# Antibody Fv design against the regulatory protein ArsR

Target, ArsR from Alphaproteobacteria: MQSALTLLSALAEPTRLAAVRLLWDGHEHCVCELVRVLGVTQSRMSRHMAVLKQAGVVVDRRDAQWVRYRRNPELPAEQATIINAVLTTLDASSNRRAA

Starting Fv, numbered sequentially along each chain: VH: QVQLQQSGPELVKPGASVKMSCKASGYTFTDYDIGWVKQRTGQGLEWIGEIDPYDGYTYYNEKFKDKATLTADKSSNTAYMQLSSLTSEDSAVYFCARLKDPTGKSLGYWGQGTTVTVSS VL: DIELTQSPASLSASVGETVTITCRASGNIGEELAWYQQKQGKSPQLLVYKASSLADGVPSRFSGSGSGTQYSLKINSLQPEDFGSYYCQHGEFPPKITFGGGTKLEIK

Structure prediction before any mutation:
């Protein structure tokens, strides 16, 4: 299915995956925080977030000169499961190394 | 220190094209966009656009999208701007500039400017 | 799109005077406003960023202030080297930069 490939392609980039991990706390985050924490230029962050938004992974809201992002609350259940599994895999790898 | 060194003045005829350069030093070239600014004699500043040297992606002011073409060469740490179909309206000083830091919007570093004169 | 309106367009003042230049934004710009000085024949130089922070090496007689849509640059005790043009500037995400129309500061 076209939607599954779109989702997988959107997640298959280190900056986008790190952004999703930050946004999955359920809170709204300013793109300025994403730029600071992830260490990429504003122009690159803009393009990454556009890919995630087009894939339906995140939604946005303008806030003066900045944009705020959050996970898409209307994400289909199958896609949410895929994203959660990917994030769990990252946490499991982290926990194994820390342990 | 961060420096942006621009190419020398250009005298060109109407209808021609011109390509100018902005050589960056003192920082990692691909870590910052290079912006371009136009100033006609006795006039204010106009943002033309900017380029991300990492992958060549550009943002243009709508006014200049059919006039200016921005490129960058990572191997020489040089950004370029080409102006096409020149008219007297294009006679100006053109500056390249870089952000002061990555989380703000202020232009902390400026080239010395390239003067373009379009003569009939 | 945000527009920046500077006033005055020109200003005459004497050495030792204090002047204020204003910049009005057509909408809230979140204090992402910079001020530049440009001397004739030279590049602009950053004076103030984020509305009120002085750039490195800028004398303390310069100060920026403002919030929302109203911003000011104040120059105390003018020196001969302060005469020239001043521009405000805002930028936004995704990348877009807008300049004010400028203020020319001339010796009286």
């Amino acid at each position: 299915m076209q939607s599954a490939l779109t989702l997988l392609s959107a997640l298959a980039e280190p900056t986008r995956l790190a952004a999703v991990r930050l946004l999955w706390d359920g809170h709204e985050h300013c793109v300025c925080e994403l730029v600071r924490v992830l260490g990429v230029t504003q122009s690159r962050m803009s393009r990454h977030m556009a890919v995630l938004k087009q894939a339906g992974v995140v939604v946005d809201r303008r806030d003066a000169q900045w944009v705020r992002y959050r996970r898409n609350p209307e994400l289909p259940a199958e896609q949410a499961t895929i994203i959660n599994a990917v994030l769990t895999t990252l946490d499991a790898s982290s926990n194994r190394r820390a342990a | 220190q961060v420096q942006l060194q621009q190419s020398g003045p250009e005298l060109v005829k109407p209808g021609a094209s011109v390509k100018m350069s902005c050589k960056a030093s003192g920082y990692t070239f691909t870590d910052y966009d290079i912006g371009w600014v136009k100033q006609r004699t006795g006039q204010g500043l106009e943002w033309i656009g900017e380029i991300d040297p990492y992958d060549g992606y550009t943002y243009y002011n709508e006014k200049f999208k059919d006039k200016a073409t921005l490129t960058a060469d990572k191997s020489s740490n040089t950004a370029y701007m080409q102006l096409s179909s020149l008219t007297s309206e294009d006679s100006a000083v053109y500056f390249c500039a870089r952000l002061k830091d990555p989380t703000g919007k202020s232009l902390g570093y400026w080239g010395q400017g390239t003067t373009v004169t379009v003569s009939s | 799109d945000i527009e920046l309106t500077q006033s005055p367009a020109s200003l005459s003042a004497s050495v030792g005077e204090t002047v204020t230049i204003t910049c009005r934004a057509s909408g809230n710009i979140g204090e992402e406003l910079a001020w530049y000085q440009q001397k004739q024949g030279k590049s602009p130089q950053l004076l103030v960023y984020k509305a009120s922070s002085l750039a490195d090496g800028v004398p303390s007689r310069f100060s920026g202030s403002g919030s929302g849509t109203q911003y000011s640059l104040k120059i105390n005790s003018l020196q001969p080297e302060d005469f020239g043009s001043y521009y405000c500037q805002h930028g936004e995400f995704p990348p877009k930069i807008t300049f004010g129309g400028g203020t020319k500061l001339e010796i009286k």

Nothing here was measured in a lab: every structure and every outcome is a computational prediction.

## The CDR3 loops and VL CDR1

Trial 1. What does VL E92T do, where the glutamate rests against target Q65?

Result: Predicted affinity is essentially unchanged, and the starting design remains the baseline. Threonine also touches Q65, so this contact seems not to need a negative charge.

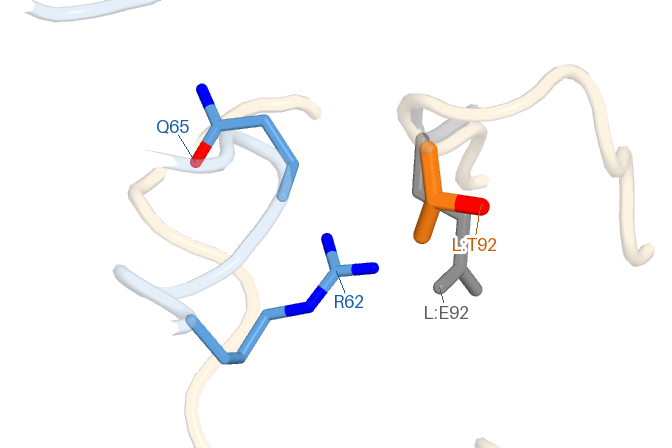
VL E92T near target R62 and Q65, with the old side chain gray, the new one orange and target residues blue, as in all close-ups. Each close-up shows one of several predicted models, with close polar atoms joined by dashes; the text follows the consensus of the predictions, so the two can differ.

Trial 2. VH K105 hydrogen-bonds to target Q42 and lies against Q42 and W66, while VL G30 grazes target A64 and Q65. What follows from VH K105R/VL G30R?

Result: Predicted affinity decreases. VH R105 keeps the hydrogen bond but loses the packing, and VL P94 leaves target S46. VL R30 gains a salt bridge to target D63, which apparently does not compensate. Neither substitution can be blamed alone.

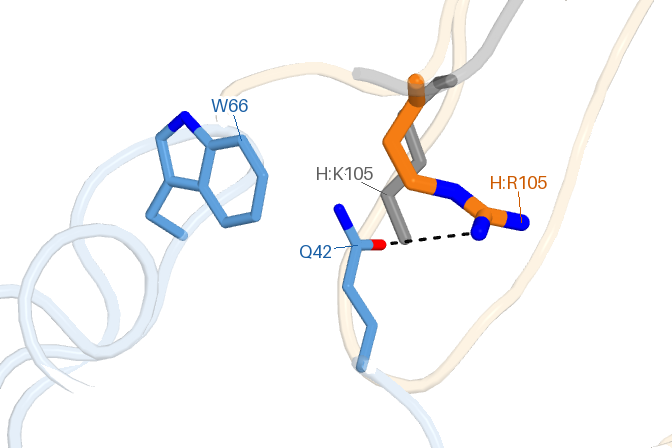
VH K105R with target Q42 and W66.

Trial 3. VL F93 contacts target V31, Q42, M45, S46, W66 and V67, and its backbone hydrogen-bonds to R62 and Q65. How does VL F93S fare?

Result: It is expected to enhance affinity and becomes the baseline. Serine gives up most of the packing, but keeps the backbone bonds and W66 contact and adds a hydrogen bond to target S46. VH Y59 also gains a hydrogen bond to target R47. A small polar residue may let the Fv seat better.

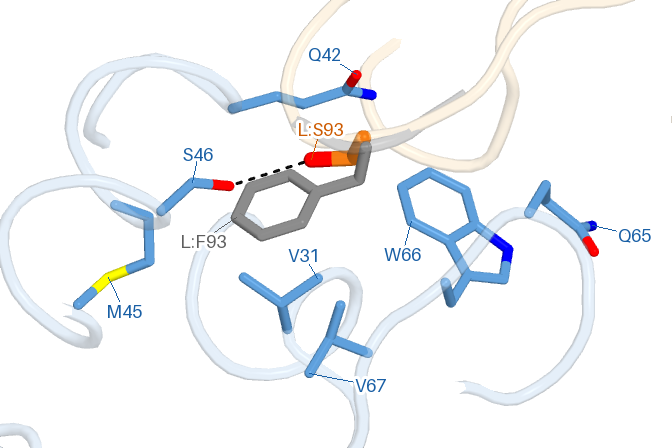
VL F93S among target V31, Q42, M45, S46, Q65, W66 and V67.

## VH CDR2 and the VL loops

Trial 4. VH Y57 lies against target R47, and VL I29 only skims target A64 and Q65. What about VH Y57T/VL I29V?

Result: Predicted affinity decreases sharply. Both new residues keep the same partners, so the contacts do not explain it. Threonine may be a poor stand-in for a ring against arginine, but the two substitutions are not separated.

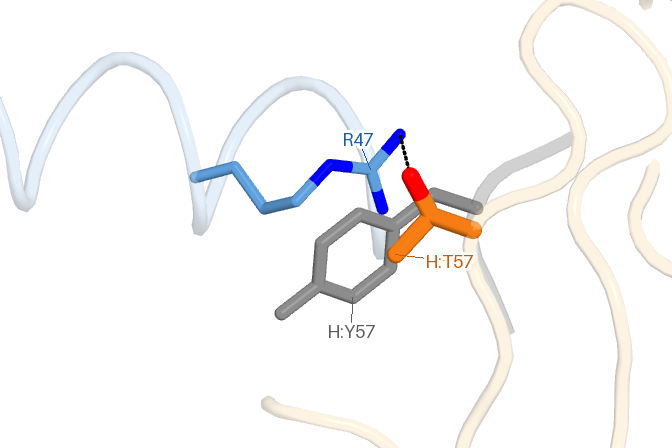
VH Y57T beside target R47.

Trial 5. What does VL G30M do to the glycine's faint contact with target A64 and Q65?

Result: A predicted loss follows, although methionine now leans on A64. Since the pair containing VL G30R also fared worse, this loop may prefer glycine's small size or backbone freedom.

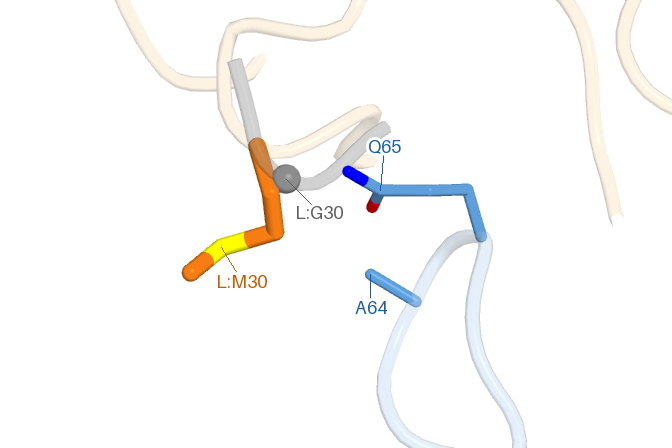
VL G30M near target A64 and Q65.

Trial 6. VL P95 sits against target S43. What happens with VL P95L?

Result: Predicted affinity decreases. Leucine only brushes target Q42 and S43, and VL S93 and P94 both lose their contacts with target S46. Proline's rigidity probably holds this stretch of CDR3 in position.

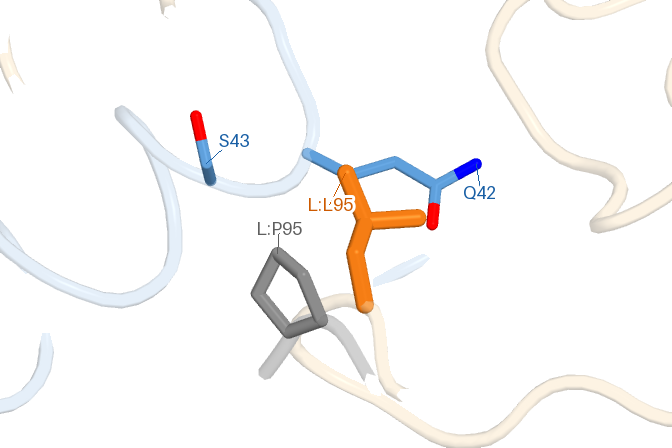
VL P95L with target Q42 and S43.

Trial 7. VH Y59 contacts target S43 and R47, hydrogen-bonding to R47 and to the S43 backbone. What is the effect of VH Y59S?

Result: The substitution is expected to reduce affinity. Serine makes no lasting target contact. It still has a hydroxyl, but is presumably too short to deliver it.

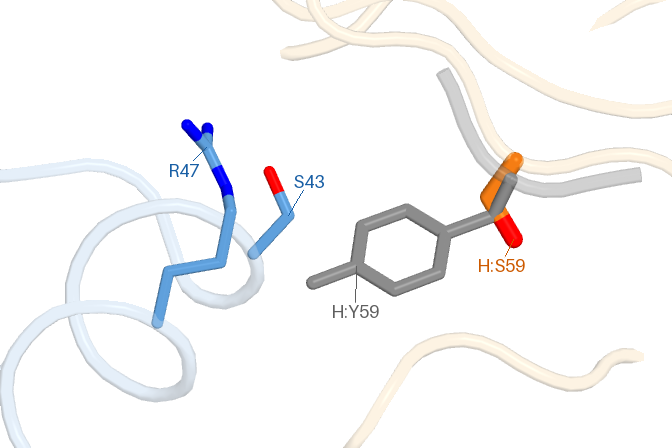
VH Y59S facing target S43 and R47.

Trial 8. How does VH Y59L fare, with a hydrophobic side chain replacing that same tyrosine at target S43 and R47?

Result: This too is a predicted loss. Leucine scarcely reaches S43 and forms neither hydrogen bond. Together, the two variants suggest that the position needs both tyrosine's reach and its hydroxyl.

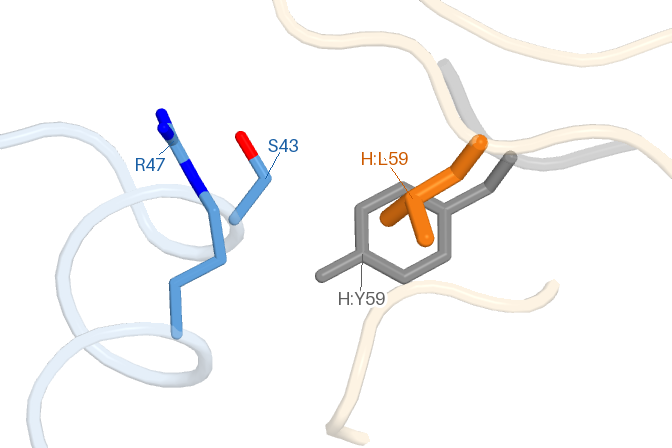
VH Y59L facing target S43 and R47.

## VH CDR3

Trial 9. VH L99 makes only glancing contact with target Q42. What does VH L99H bring?

Result: Predicted affinity decreases. Histidine has no stable target contact, and VH K105 trades its hydrogen bond to target Q42 for one to the Q65 backbone. The effect is probably indirect, with the ring disturbing the loop's shape.

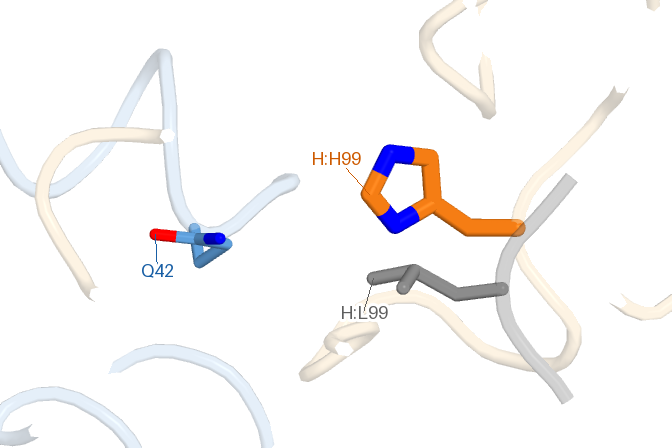
VH L99H near target Q42.

Trial 10. VH G104 hydrogen-bonds to target Q42 through its backbone. What happens with VH G104T?

Result: Threonine is expected to reduce affinity. The bond survives, so the contacts give no explanation. A branched side chain may strain a backbone shape that glycine adopts easily.

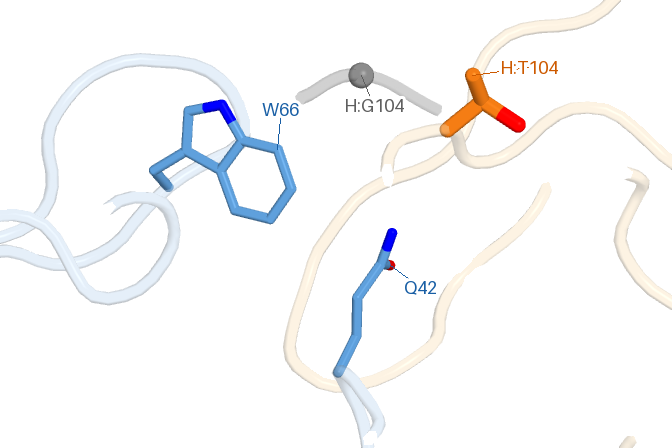
VH G104T with target Q42 and W66.

Trial 11. The VH P102 backbone hydrogen-bonds to target Q42, as does VH K105, which also touches target W66. How does VH P102K/K105M compare?

Result: Predicted affinity increases, and the pair joins the baseline. VH K102 hydrogen-bonds to the backbone of target G39, VH M105 nestles against target Q42 and W66, and VL E92 gains a salt bridge to target R62. Lysine can reach a backbone carbonyl and methionine suits an aromatic surface, but the credit cannot be divided.

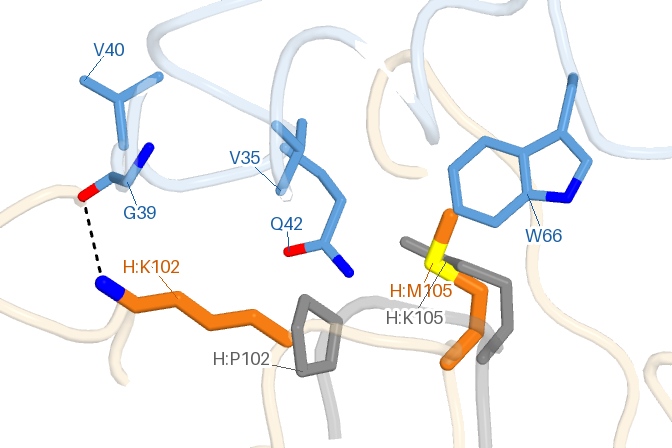
VH P102K/K105M with target V35, G39, V40, Q42 and W66.

Trial 12. In this baseline, VH L99 has no lasting contact with the target. What does VH L99A do?

Result: It yields a predicted gain and is carried forward. Alanine makes no steady contact either, but VH K102 now lies along target V40 and T41 and forms a backbone-to-backbone hydrogen bond with Q42. The VL E92 salt bridge disappears. Given the outcome with histidine, less bulk here may let the loop settle onto the target.

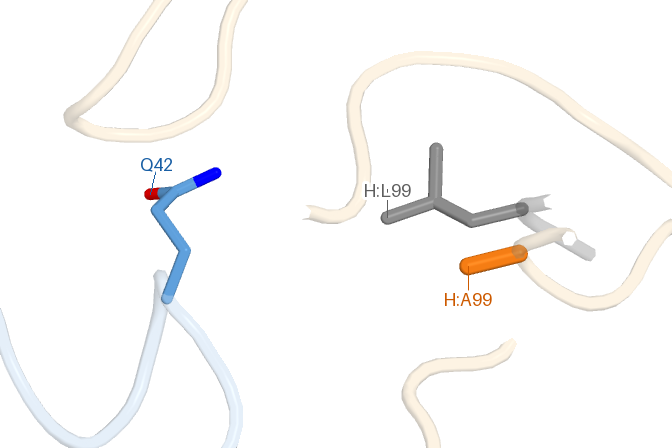
VH L99A near target Q42.

## VH CDR1, VH CDR2 and VL CDR3

Trial 13. VH D52 forms salt bridges with target R44 and R47, and VH D55 with R47. What follows from VH D52G/D55F?

Result: The predicted loss is large. The complex cannot be modelled with confidence, so no new contacts can be described. Removing both negative charges opposite the arginines is a plausible cause, though each substitution's share is unknown.

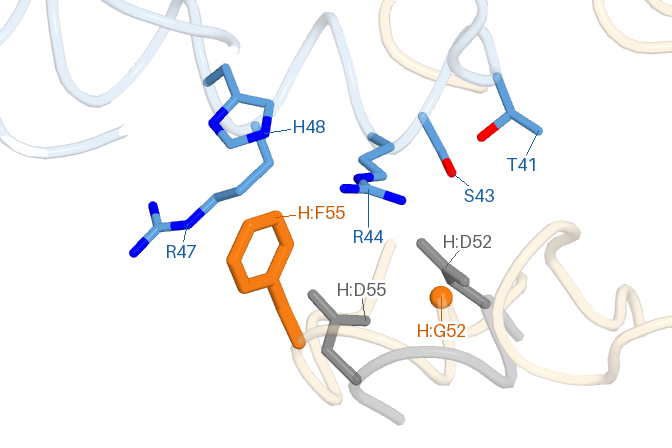
VH D52G/D55F near target S43, R44, R47 and H48.

Trial 14. The VH T30 backbone hydrogen-bonds to target R44. VL S93 hydrogen-bonds to target Q42 and S46, touches W66, and bonds through its backbone to R62 and Q65. What about VH T30A/VL S93H?

Result: Predicted affinity decreases steeply. The backbone bonds persist at both positions. Histidine reaches target V31 but lacks serine's side-chain hydrogen bonds, and VL E32 loses its bond to target Q65. This trial alone cannot apportion the loss.

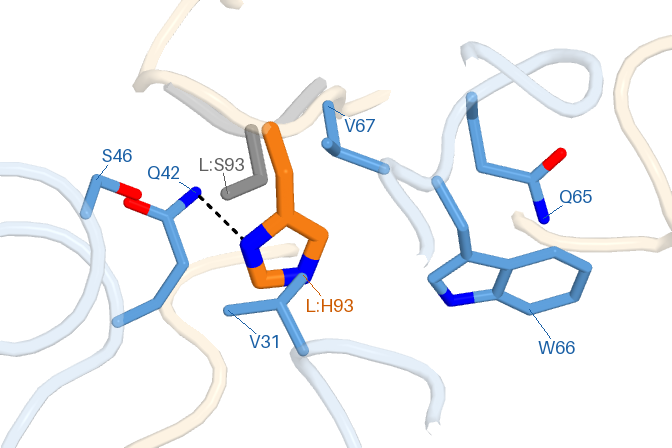
VL S93H among target V31, Q42, S46, Q65, W66 and V67.

Trial 15. What does VL S93H do by itself, replacing the serine bonded to target Q42 and S46?

Result: It is expected to reduce affinity, though less than the pair did. Histidine packs widely and bonds to Q42, but the S46 hydrogen bond is gone and VL P94 slips off S46. As with phenylalanine, the ring may crowd the site. The comparison suggests that VH T30A adds a cost of its own, despite keeping its backbone bond.

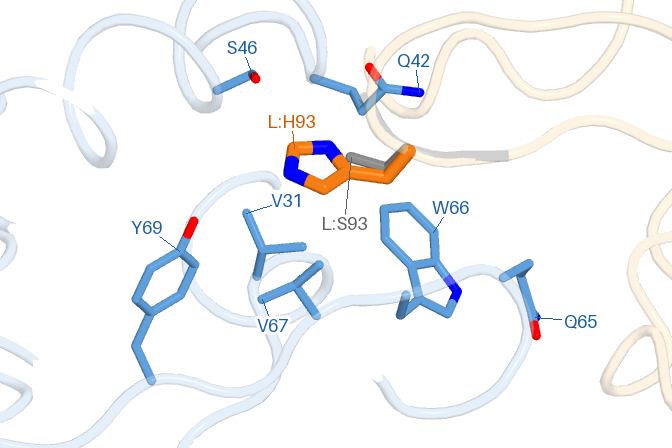
VL S93H with target V31, Q42, S46, Q65, W66, V67 and Y69.

Trial 16. VH D52 pairs with target R44 and R47. How does VH D52E fare, with the same charge on a longer side chain?

Result: Predicted affinity decreases markedly. Glutamate keeps the R47 salt bridge but merely touches R44, and VH T30 also loses its bond to R44. Charge alone seems insufficient, as aspartate's length appears to place it between both arginines.

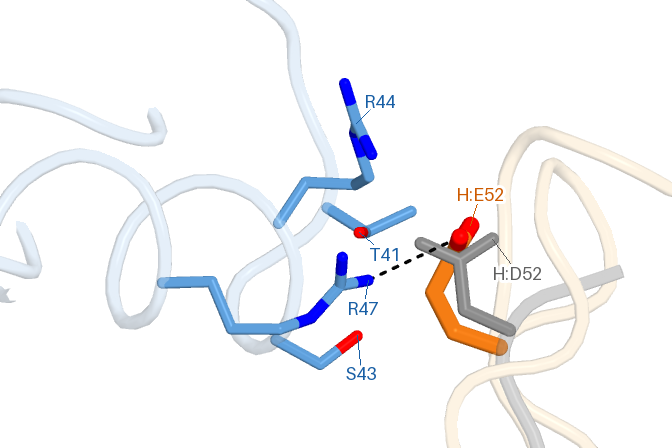
VH D52E with target T41, S43, R44 and R47.

Trial 17. What happens with VL S93R, where serine engages target Q42, S46, R62, Q65 and W66?

Result: A large predicted loss follows. Arginine retains only its contact with Q42 and the backbone bond to R62, while VH M105 and VL E32 lose interactions with target Q65. It is probably too long for the site, and its charge may be unwelcome near R62.

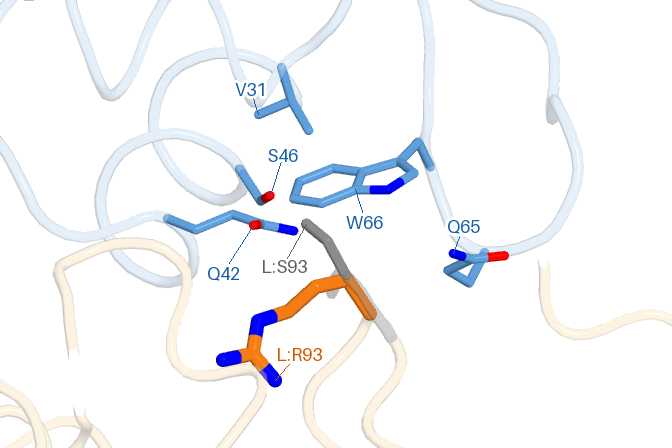
VL S93R among target V31, Q42, S46, Q65 and W66.

Trial 18. VL P94 rests on target S46. What is the effect of VL P94I?

Result: Isoleucine is expected to reduce affinity greatly. It makes no sustained target contact, and neighboring loops lose interactions with target Q65 and W66. Like VL P95, this proline probably shapes the loop.

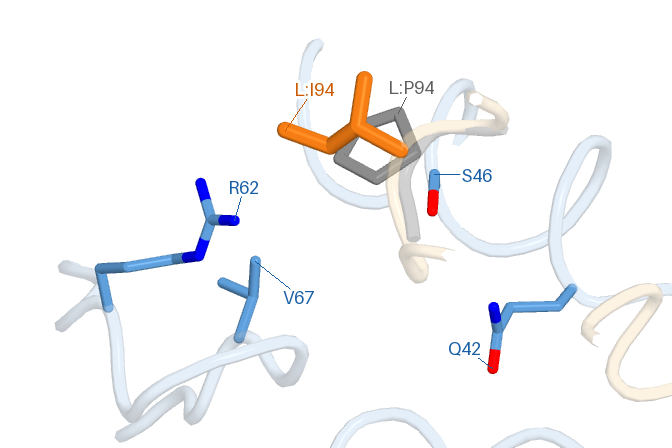
VL P94I near target Q42, S46, R62 and V67.

## What this target wants from a binder

The best design combines VL F93S with VH L99A/P102K/K105M. Its predicted affinity is far above that of the start, and its interface is modelled with confidence.

Best design: VH: QVQLQQSGPELVKPGASVKMSCKASGYTFTDYDIGWVKQRTGQGLEWIGEIDPYDGYTYYNEKFKDKATLTADKSSNTAYMQLSSLTSEDSAVYFCARAKDKTGMSLGYWGQGTTVTVSS VL: DIELTQSPASLSASVGETVTITCRASGNIGEELAWYQQKQGKSPQLLVYKASSLADGVPSRFSGSGSGTQYSLKINSLQPEDFGSYYCQHGESPPKITFGGGTKLEIK

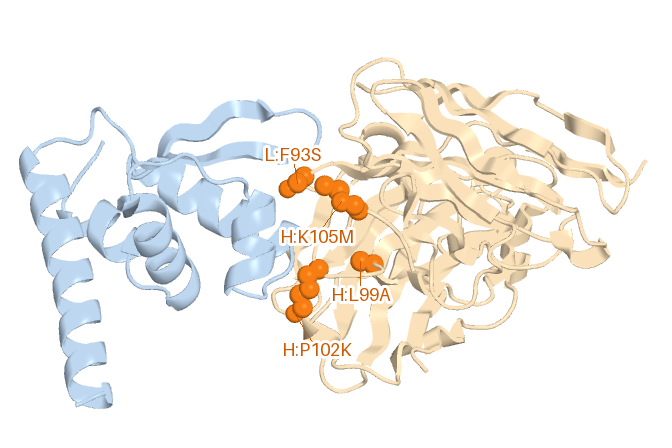
The final complex, with the target pale blue, the Fv pale orange and side chains that differ from the start as orange spheres.

At the target helix bearing S43, R44 and R47, the predictions favor acidic and aromatic partners. Keep aspartate at VH 52 and tyrosine at VH 59. VH D55 and Y57 also look worth keeping, though each was changed only in a pair. VH T30, D33 and Y54 complete this patch.

Around target Q42, S46, Q65 and W66, the predictions favor a small hydrogen-bonding serine at VL 93, followed by prolines at VL 94 and 95. In VH CDR3, they favor alanine at 99, glycine at 104, and K102 together with M105, which span target G39 to Q42 and the Q65–W66 surface. VL 92 tolerates threonine as well as glutamate.

The predictions argue against bulky residues at VL 30, VL 93 and VH 99, against replacing the VL CDR3 prolines, and against removing the VH CDR2 acids or lengthening D52. On this target, close fit and well-placed polar groups appear to matter more than extra packing.